# Reading a nanobody interface on a LuxR-type regulator

## The two chains and the site

The target is a LuxR C-terminal-related transcriptional regulator from Streptomyces, a family whose C-terminal domain typically binds DNA.

Target sequence: MSRPGGRLTAHQLDLLRRFAAGETIQQIAVRDRVAASNVGKTAARLRARLGAKSLPHAVDIGHRLGLLGDER

The binder is a nanobody, numbered here sequentially along its chain.

Starting design: QVQLQESGGGLVQAGGSLRLSCTASGRTDDIDTEGWFRQAPGKEREFVATVFIRNGDTDYADSVKGRFTISRDNAKNTVYLQMNSLKPEDTAVYYCAAFSLRDPYGGEAYIYWGQGTQVTVSS

Backbone model:
Amino acid sequence: MSRPGGRLTAHQLDLLRRFAAGETIQQIAVRDRVAASNVGKTAARLRARLGAKSLPHAVDIGHRLGLLGDER
Amino acid sequence: QVQLQESGGGLVQAGGSLRLSCTASGRTDDIDTEGWFRQAPGKEREFVATVFIRNGDTDYADSVKGRFTISRDNAKNTVYLQMNSLKPEDTAVYYCAAFSLRDPYGGEAYIYWGQGTQVTVSS
């Protein structure tokens, strides 16, 4: 259990794609009518699943593995 | 559901070659993408190479283009990374990764990471 990975929920994938499109935690929180801290917690779990230490790093990993919906 | 096991790491002199293997077991029919990432001490895990299983497309980090080749043996459920012209800056733990997306509407997806294999390139 020491390695990252696991299930990525539809919400986590959606969030990753929105970050890739340039949305911020605050913008997502306002648009989805949820607390920014909740978006931040979901982003942290997404980063942990991807083994990323920052959101830009998570977006790059997502792009490289084909998680962003732009199929190759 | 999927287990990834890397092998082939070791110590090699600069200019040398090494071939990493990553064997997938379990529900391997669901894998859409496989790849290699690496992490040097104190650094972020960085992309090295991917292969997209459906169409065979590959992608490489700029730092390894022309030196590294990713390939797959479908019969063995194994992806390889052939590393040529190795440099000391290639020294890192190399991780195999796999991604599975079952539902285009984002219903279920999985990312898998191996435990890593150390590659050390001495000058």
């Amino acid at each position: 259990m020491s390695r990252p990975g696991g299930r990525l929920t539809a919400h986590q994938l959606d969030l990753l794609r929105r970050f890739a499109a340039g949305e911020t935690i605050q913008q997502i929180a306002v648009r989805d009518r949820v607390a920014a801290s909740n978006v931040g917690k979901t982003a942290a779990r997404l980063r942990a699943r991807l083994g990323a230490k920052s959101l830009p790093h998570a977006v790059d990993i997502g792009h490289r593995l084909g998680l962003l919906g732009d199929e190759r | 559901q999927v287990q990834l096991q890397e092998s082939g790491g070791g110590l090699v002199q600069a200019g040398g070659s090494l071939r990493l293997s990553c064997t997938a077991s379990g529900r391997t029919d669901d894998i859409d993408t496989e790849g290699w990432f690496r992490q040097a001490p104190g650094k972020e895990r960085e992309f090295v190479a991917t292969v997209f299983i459906r169409n065979g497309d590959t992608d490489y980090a700029d730092s390894v283009k022309g030196r590294f080749t990713i390939s797959r043996d479908n019969a063995k459920n194994t992806v390889y990374l052939q590393m040529n012209s190795l440099k000391p800056e290639d020294t890192a733990v190399y991780y195999c990764a796999a991604f599975s997306l079952r539902d285009p509407y984002g219903g279920e997806a999985y990312i898998y990471w191996g435990q890593g294999t150390q590659v050390t390139v001495s000058s």

Every structure and every ranking below is a prediction model's reading of the interface, not a laboratory result.

The site on the target joins an N-terminal loop (Arg3 to Thr9), the start of the helix after it (Ala10, Leu13), and a C-terminal stretch running from His57 to Arg72. Arginines ring it, with leucines between them. In the starting design, the binder's CDR3 lies along the loop: Ala109 pairs backbone to backbone with the target's Leu8, Tyr110 packs on Arg7, and Ile111 sits among Gly5, Leu8, Arg49 and Leu65. CDR2 faces the other end, where Phe52 and Asp59 meet Arg72. CDR1 adds Thr33 at Leu65, and framework residues such as Phe37, Phe47 and Trp113 fill in the side.

## CDR3 along the N-terminal loop

What happens when two neighbors in CDR3 change together, Gly107Pro + Glu108Asp? The model sees no clear change, so the parent stays. Gly107 only grazes the target's Arg7 and Ala10, while Pro107 rests on Ala10. Glu108 has no steady partner, while Asp108 forms a salt bridge with Arg7 and a hydrogen bond to the backbone of Ala10. Opposite charges suit each other here, but the gain doesn't show in the ranking.

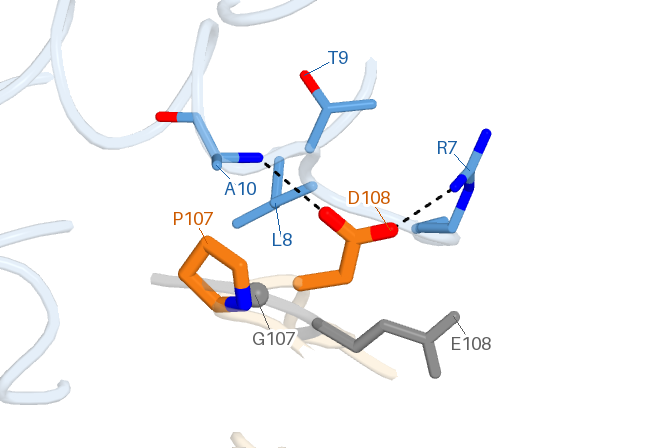
Close-up of Gly107Pro + Glu108Asp, old side chains gray and new ones orange, with the target's Arg7, Leu8, Thr9 and Ala10 in blue. Throughout, dashed lines are the polar contacts of just the one model drawn; the text goes by what most predictions agree on, which may be fewer bonds.

Could CDR2 and CDR3 change at once, with Phe52Tyr + Asp57Ser + Ala109Leu? This design ranks far lower, and the parent is kept. In the parent, Phe52 covers the target's Leu65, Gly66 and Arg72, Asp57 grazes Arg72, and Ala109 holds its backbone pair with Leu8. The model can't place the new design with confidence, so its contacts can't say which mutation is to blame.

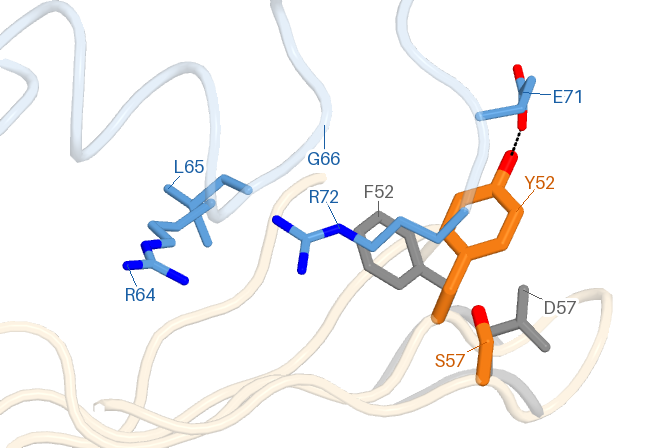
Close-up of Phe52Tyr + Asp57Ser near the target's Arg64, Leu65, Gly66, Glu71 and Arg72.

How does the parent take Thr33Arg in CDR1 along with Ala109Phe + Tyr110Leu in CDR3? Computed binding drops sharply, and the parent holds. Thr33 is a small residue that packs on the target's Leu65 and bonds to its backbone; Tyr110 lies on Arg7. Again no reliable placement emerges. A long, charged arginine may fit poorly beside Leu65, though the three mutations can't be separated.

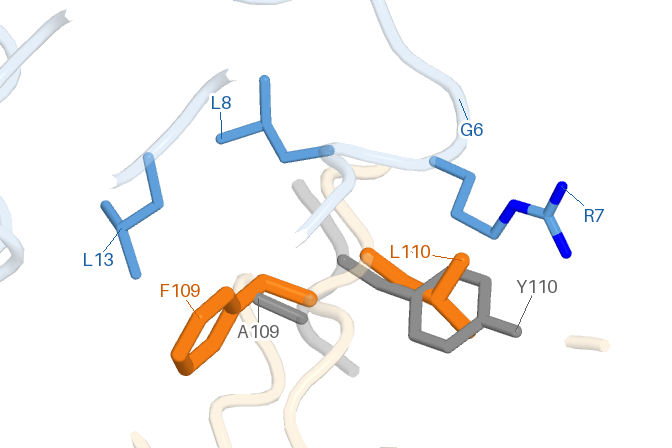
Close-up of Ala109Phe + Tyr110Leu near the target's Gly6, Arg7, Leu8 and Leu13.

## CDR1 and the middle of CDR3

What do Asp29Phe in CDR1 and Leu101Pro in CDR3 do, at positions with little or no contact? The pair is more likely to bind, by the model, and becomes the new parent. Phe29 touches the target no more than Asp29 did, and Pro101 gives up a faint contact with Leu13 and Arg17. Elsewhere, the binder's Ala97 now packs on the target's Leu65. These contacts explain little of the gain.

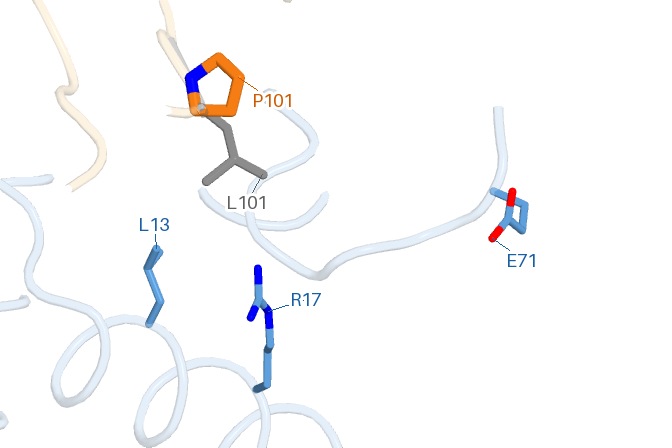
Close-up of Leu101Pro near the target's Leu13, Arg17 and Glu71.

Does Phe52Tyr + Ala109Leu fare differently on this parent, without a change at Asp57? It badly underperforms in silico, and the parent remains. Leu109 keeps the backbone pair with the target's Leu8 and adds packing on Leu13. Tyr52, however, only grazes Gly66 and Arg72, where Phe52 packed firmly, and Ala97 loses Leu65. The weaker hold on Arg72 may contribute.

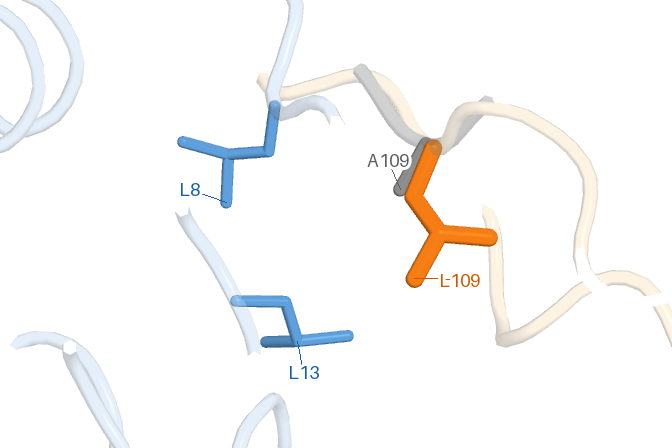
Close-up of Ala109Leu near the target's Leu8 and Leu13.

And if CDR3 takes Phe99Val + Gly107Pro + Tyr110Asp? The ranking barely moves, and the parent stays. Val99 packs on the target's Leu65 instead of Leu67, Pro107 pairs with and packs on Ala10, and Asp110 makes a salt bridge with Arg7. Against that, Thr33 and Ala97 lose contacts with Leu65, and Ile111 loses Gly5. Gains and losses may simply offset each other.

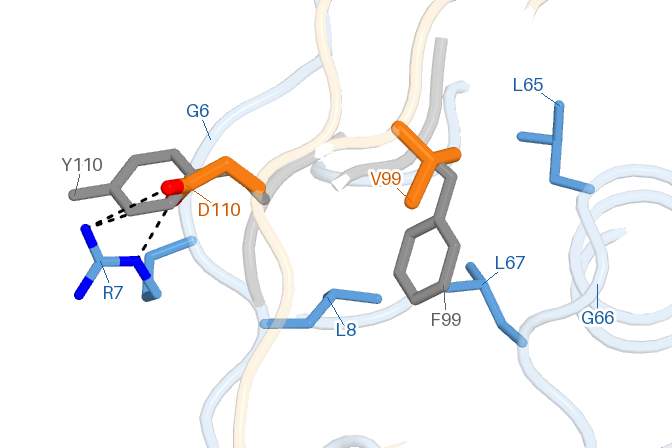
Close-up of Phe99Val + Tyr110Asp near the target's Gly6, Arg7, Leu8, Leu65, Gly66 and Leu67.

## Ile111 and its surroundings

What if the same stretch becomes Phe99Gly + Tyr110Lys + Ile111Glu? Predicted binding falls a long way, leaving the parent in place. Ile111 packs on the target's Leu8, Leu50 and Leu65, among others, and pairs with the backbone of Gly6; Phe99 packs on Leu67. The new design has no dependable placement. A charged glutamate is probably a poor match for those leucines, but it doesn't act alone here.

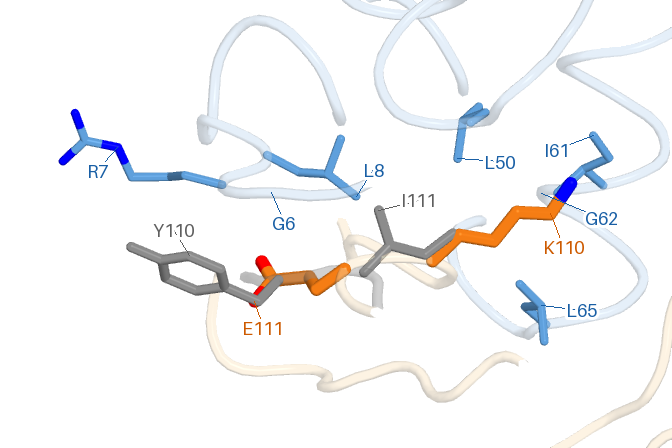
Phe99Gly + Tyr110Lys + Ile111Glu laid onto the earlier design's pose, showing Tyr110Lys and Ile111Glu near the target's Gly6, Arg7, Leu8, Leu50, Ile61, Gly62 and Leu65.

Would a hydrophobic replacement at that position do, in Phe52Tyr + Tyr110Arg + Ile111Met? This one also ranks far below the parent, which stands. Met111 keeps the greasy character of Ile111, yet the model finds no settled placement. Tyr110 packs on the target's Gly6 and Arg7 in the parent, so Arg110 would bring like charge towards Arg7, one possible source of trouble.

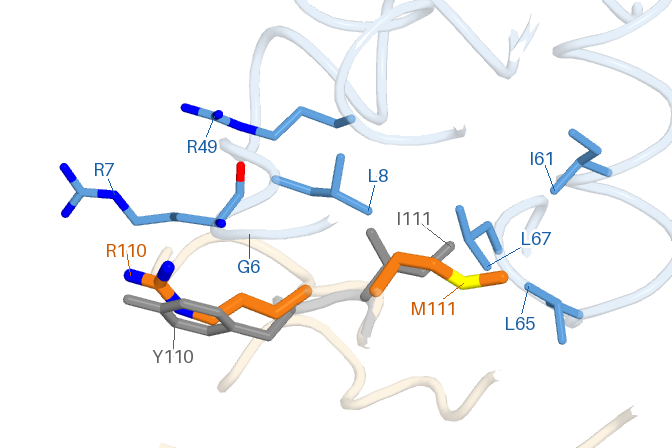
Tyr110Arg + Ile111Met laid onto the earlier design's pose, near the target's Gly6, Arg7, Leu8, Arg49, Ile61, Leu65 and Leu67.

Now CDR2 takes Thr50Ile + Phe52Ile while CDR3 takes Asp103Pro: does the binder hold on? By the model it is much less likely to bind, and the parent is unchanged. Thr50 merely grazes the target's Arg64 and Leu65, Phe52 packs on Gly66 and Arg72, and Asp103 touches nothing steadily. With no trustworthy placement to compare, the loss of an aromatic ring at position 52 is only a suspect.

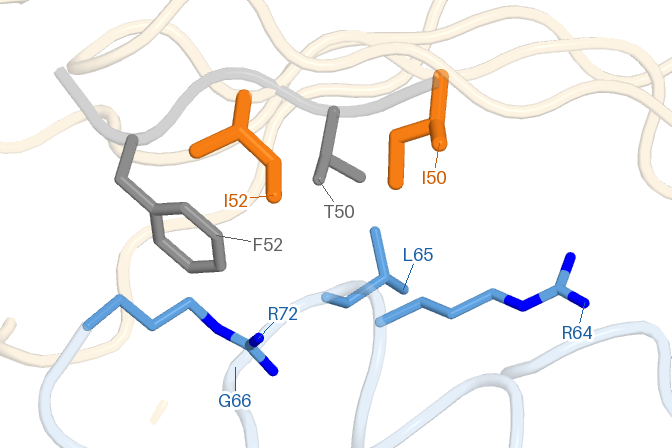
Close-up of Thr50Ile + Phe52Ile near the target's Arg64, Leu65, Gly66 and Arg72.

What of three adjacent mutations, Glu108Gln + Ala109Trp + Tyr110Thr? Computed binding goes down heavily, and the parent carries on. Trp109 keeps the backbone pair with the target's Leu8 and spreads over Ala10 and Leu13. Its neighbors loosen: Gln108 and Thr110 only skim the loop around Arg7, where Glu108 and Tyr110 packed. Phe52, Ala97 and Ile111 lose contacts too. Gln108 lacks the negative charge that suits Arg7, which may matter.

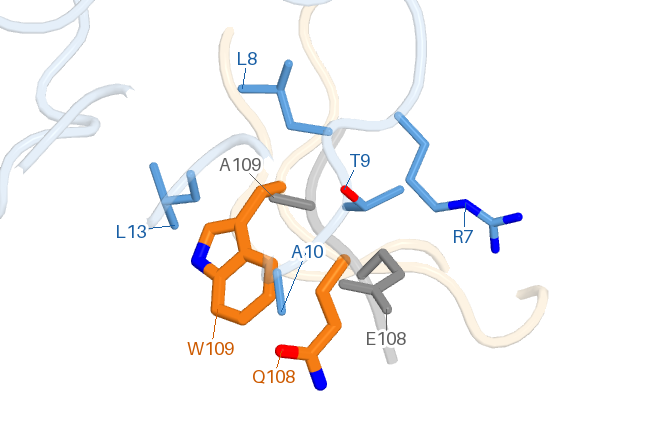
Close-up of Glu108Gln + Ala109Trp near the target's Arg7, Leu8, Thr9, Ala10 and Leu13.

## Both ends of the site: Arg7 and Arg72

How does the parent respond to one mutation in each loop, Asp32Arg + Phe52Tyr + Glu108Asp? This design outperforms it in silico and takes its place. Arg32 reaches the target's Gly66, Gly69 and Asp70 lightly, where Asp32 had no steady contact. Tyr52 still packs on Arg72, though no longer on Gly66. Asp108 keeps the contacts of Glu108 with Arg7 and Thr9 and adds a salt bridge with Arg7, a plausible help, though the three arrive together.

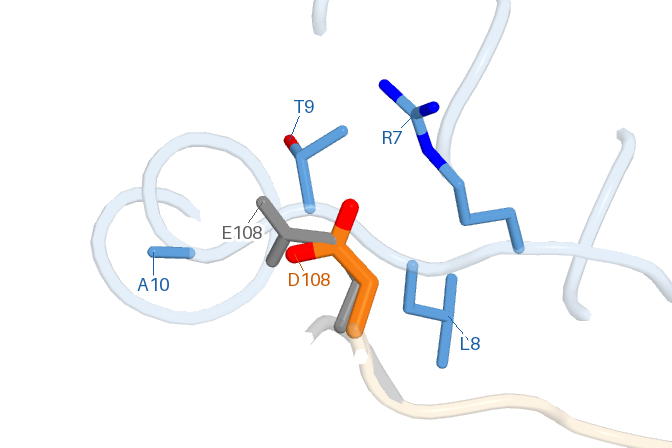
Close-up of Glu108Asp near the target's Arg7, Leu8, Thr9 and Ala10.

Can CDR2 be rebuilt as Thr50Trp + Tyr52Gln? The result ranks far lower, so the parent remains. Trp50 keeps a hydrogen bond to the backbone of the target's Arg64 but packs on Arg64 rather than Leu65. Gln52 loses the Arg72 contact altogether, and Ala97 and Phe99 each lose one as well. Glutamine has no aromatic ring to lay on Arg72, a likely part of the loss.

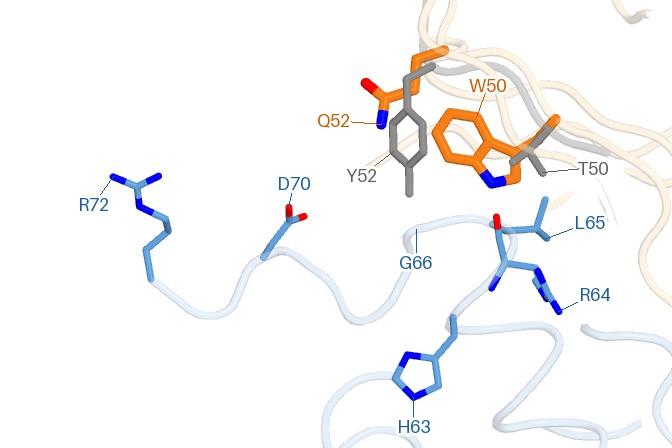
Close-up of Thr50Trp + Tyr52Gln near the target's His63, Arg64, Leu65, Gly66, Asp70 and Arg72.

What does Phe99Val + Ala109Leu + Tyr110Asp do to CDR3? Predicted binding goes up, and this design becomes the parent. Val99 packs on the target's Leu65 and Leu67. Leu109 keeps the backbone pair with Leu8 and gains Leu13, a good hydrophobic match that may help. Asp110 only skims Gly6 and Arg7, where Tyr110 packed. There are costs: Thr33 and Ala97 lose contacts with Leu65, and the binder's Arg102 now packs on Arg7 despite their like charges.

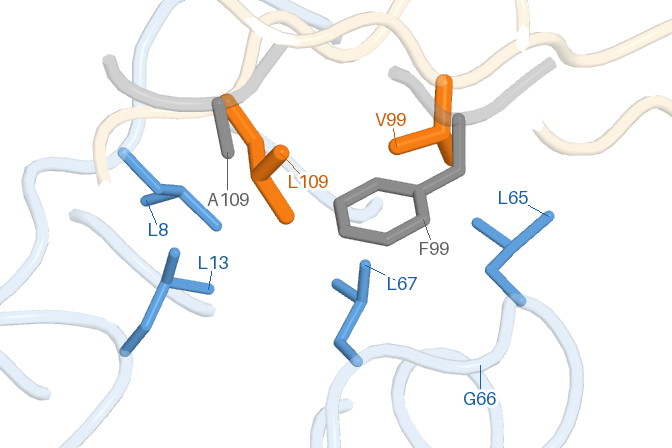
Close-up of Phe99Val + Ala109Leu near the target's Leu8, Leu13, Leu65, Gly66 and Leu67.

## CDR2 and CDR3 revisited

Next, what follows from Thr50Tyr + Asp110Glu + Ile111Gly? The design drops far down the ranking, and the parent stays. Thr50 and Asp110 make only light contacts, but Ile111 packs on the target's Leu8, Leu50 and Leu67 and pairs with Gly6. No firm placement is predicted for the new design. Glycine has no side chain to fill that hydrophobic spot, which probably hurts.

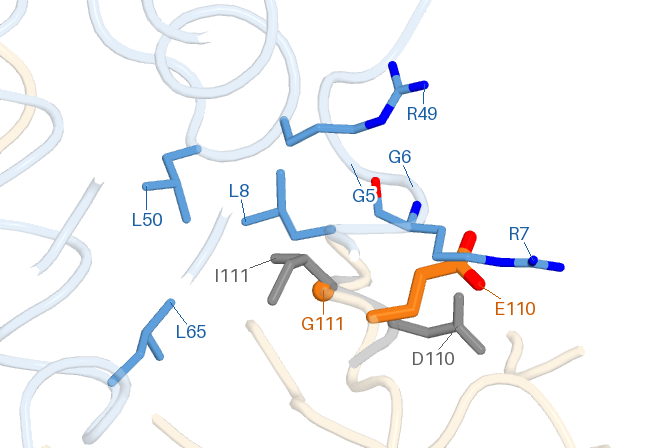
Asp110Glu + Ile111Gly laid onto the earlier design's pose, near the target's Gly5, Gly6, Arg7, Leu8, Arg49, Leu50 and Leu65.

Is anything gained or lost with Asp57Ser + Arg102Ser + Gly107Asn? Neither, to any clear degree, and the parent is kept. Ser57 gives up a salt bridge with the target's Arg72. Ser102 removes a like charge near Arg7 and forms a hydrogen bond with it, which may make up for that. Asn107 grazes Ala10 and Leu13 just as Gly107 did.

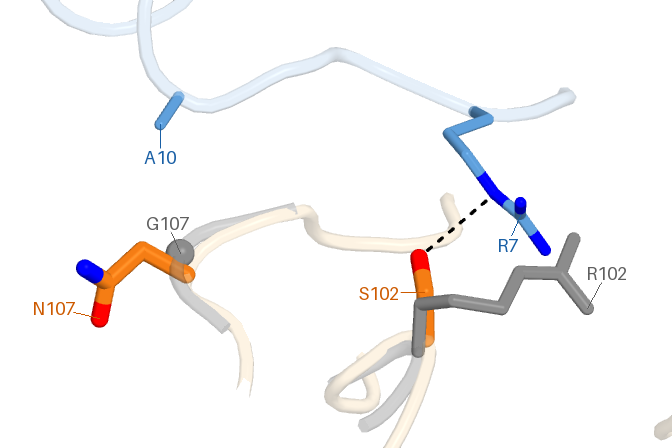
Close-up of Arg102Ser + Gly107Asn near the target's Arg7 and Ala10.

Do larger hydrophobic side chains help, in Asn55Trp + Ala97Leu? The design is less likely to bind, by the model, and the parent holds its place. Trp55 packs on the target's Arg72 as Asn55 did, and Leu97 packs on Leu65, which Ala97 only grazed. Thr33, Arg45 and Thr50 gain contacts, while Phe37, Tyr52 and Val99 lose some. The added bulk may disturb those neighbors, but the contacts don't settle it.

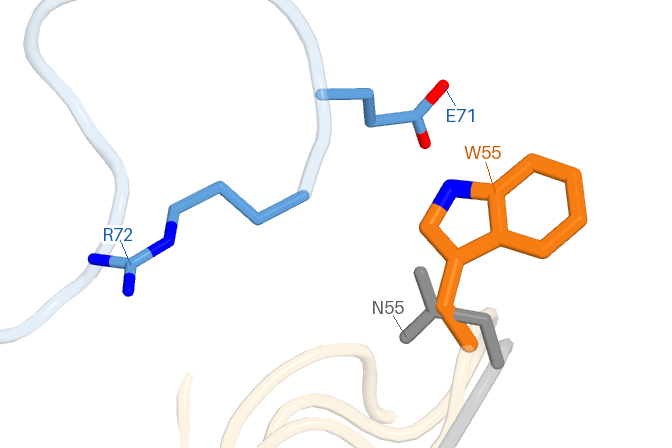
Close-up of Asn55Trp near the target's Glu71 and Arg72.

What if three polar or charged positions change, Arg32Ala + Asn55Glu + Asp59Leu? The ranking stays about level, and so does the parent. Ala32 loses a hydrogen bond to the backbone of the target's Gly66, and Glu55 only grazes Arg72. Leu59 trades a salt bridge with Arg72 for packing on it. Thr33, Thr50 and Ala97 gain contacts with Arg64 or Leu65, which may balance the account.

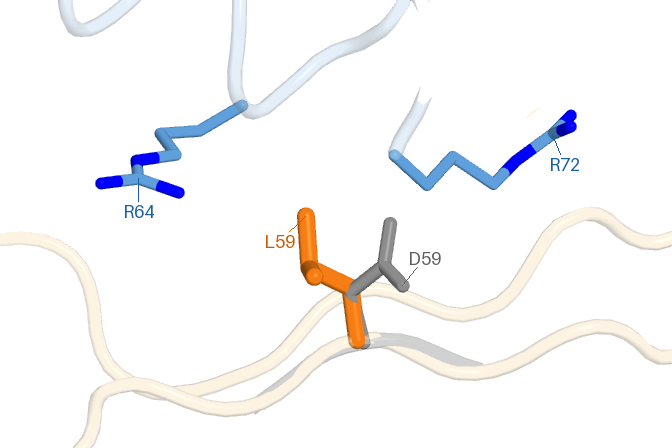
Close-up of Asp59Leu near the target's Arg64 and Arg72.

Does more acid suit the Arg72 end, in Tyr52Asp + Asp57Glu + Gly107Ser? This design underperforms in silico, and the parent is retained. Asp52 loses the packing of Tyr52 on the target's Gly66 and Arg72. Glu57 keeps its charge but not the salt bridge with Arg72, while Ser107 gains packing on Ala10. Negative charge seems not to replace the aromatic ring at position 52.

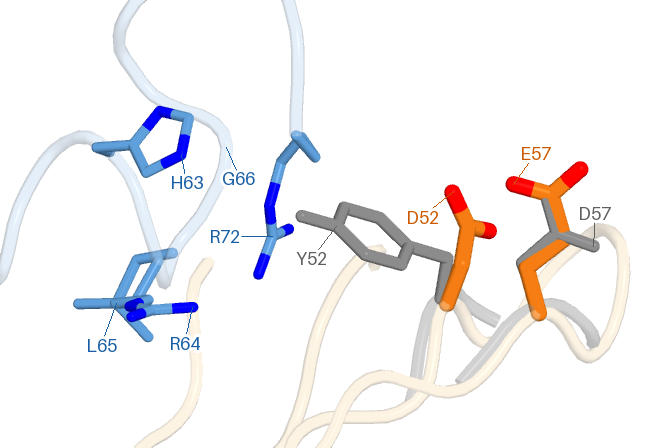
Close-up of Tyr52Asp + Asp57Glu near the target's His63, Arg64, Leu65, Gly66 and Arg72.

## The best design as a whole

The best design is therefore the parent that carries Asp29Phe, Asp32Arg, Phe52Tyr, Phe99Val, Leu101Pro, Glu108Asp, Ala109Leu and Tyr110Asp. It ranks far higher than the starting design, with a confidently predicted interface; whether it binds in reality is unknown.

Best design: QVQLQESGGGLVQAGGSLRLSCTASGRTFDIRTEGWFRQAPGKEREFVATVYIRNGDTDYADSVKGRFTISRDNAKNTVYLQMNSLKPEDTAVYYCAAVSPRDPYGGDLDIYWGQGTQVTVSS

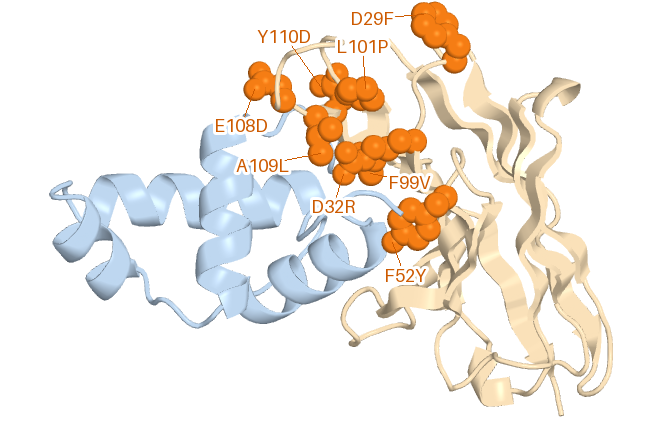
The whole complex, target pale blue and binder pale orange, with side chains that differ from the start as orange spheres.

## What this target wants from a binder

The predictions favor a hydrophobic CDR3 anchor. Ile111, set among the target's Leu8, Leu50 and Leu67, is the position to leave alone: designs with Glu, Met or Gly there all fall far, though always with other mutations. At 109, leucine can reach Leu13 while keeping the backbone pair with Leu8, but it succeeds in only one of its combinations, and the designs with Phe or Trp do badly. Valine at 99 is accepted; the one design with glycine there fails.

Near Arg7, a short acid suits position 108. At 110, Asp appears in designs that hold level or improve, while those with Leu, Lys, Arg, Thr or Glu all drop, never as single changes. Adding positive charge there looks unwise.

At the Arg72 end, position 52 favors an aromatic ring. Tyrosine works in the best design but not in every combination, and designs with Ile, Gln or Asp rank lower. The acids at 57 and 59 form salt bridges with Arg72, yet each can be lost in some designs without a clear penalty. Thr50 is best kept small, since every design with a larger residue there falls far, again in company. Position 107 appears tolerant, and bulk at 55 and 97 is a risk. Because most mutations travel in groups, these preferences are best tested one at a time.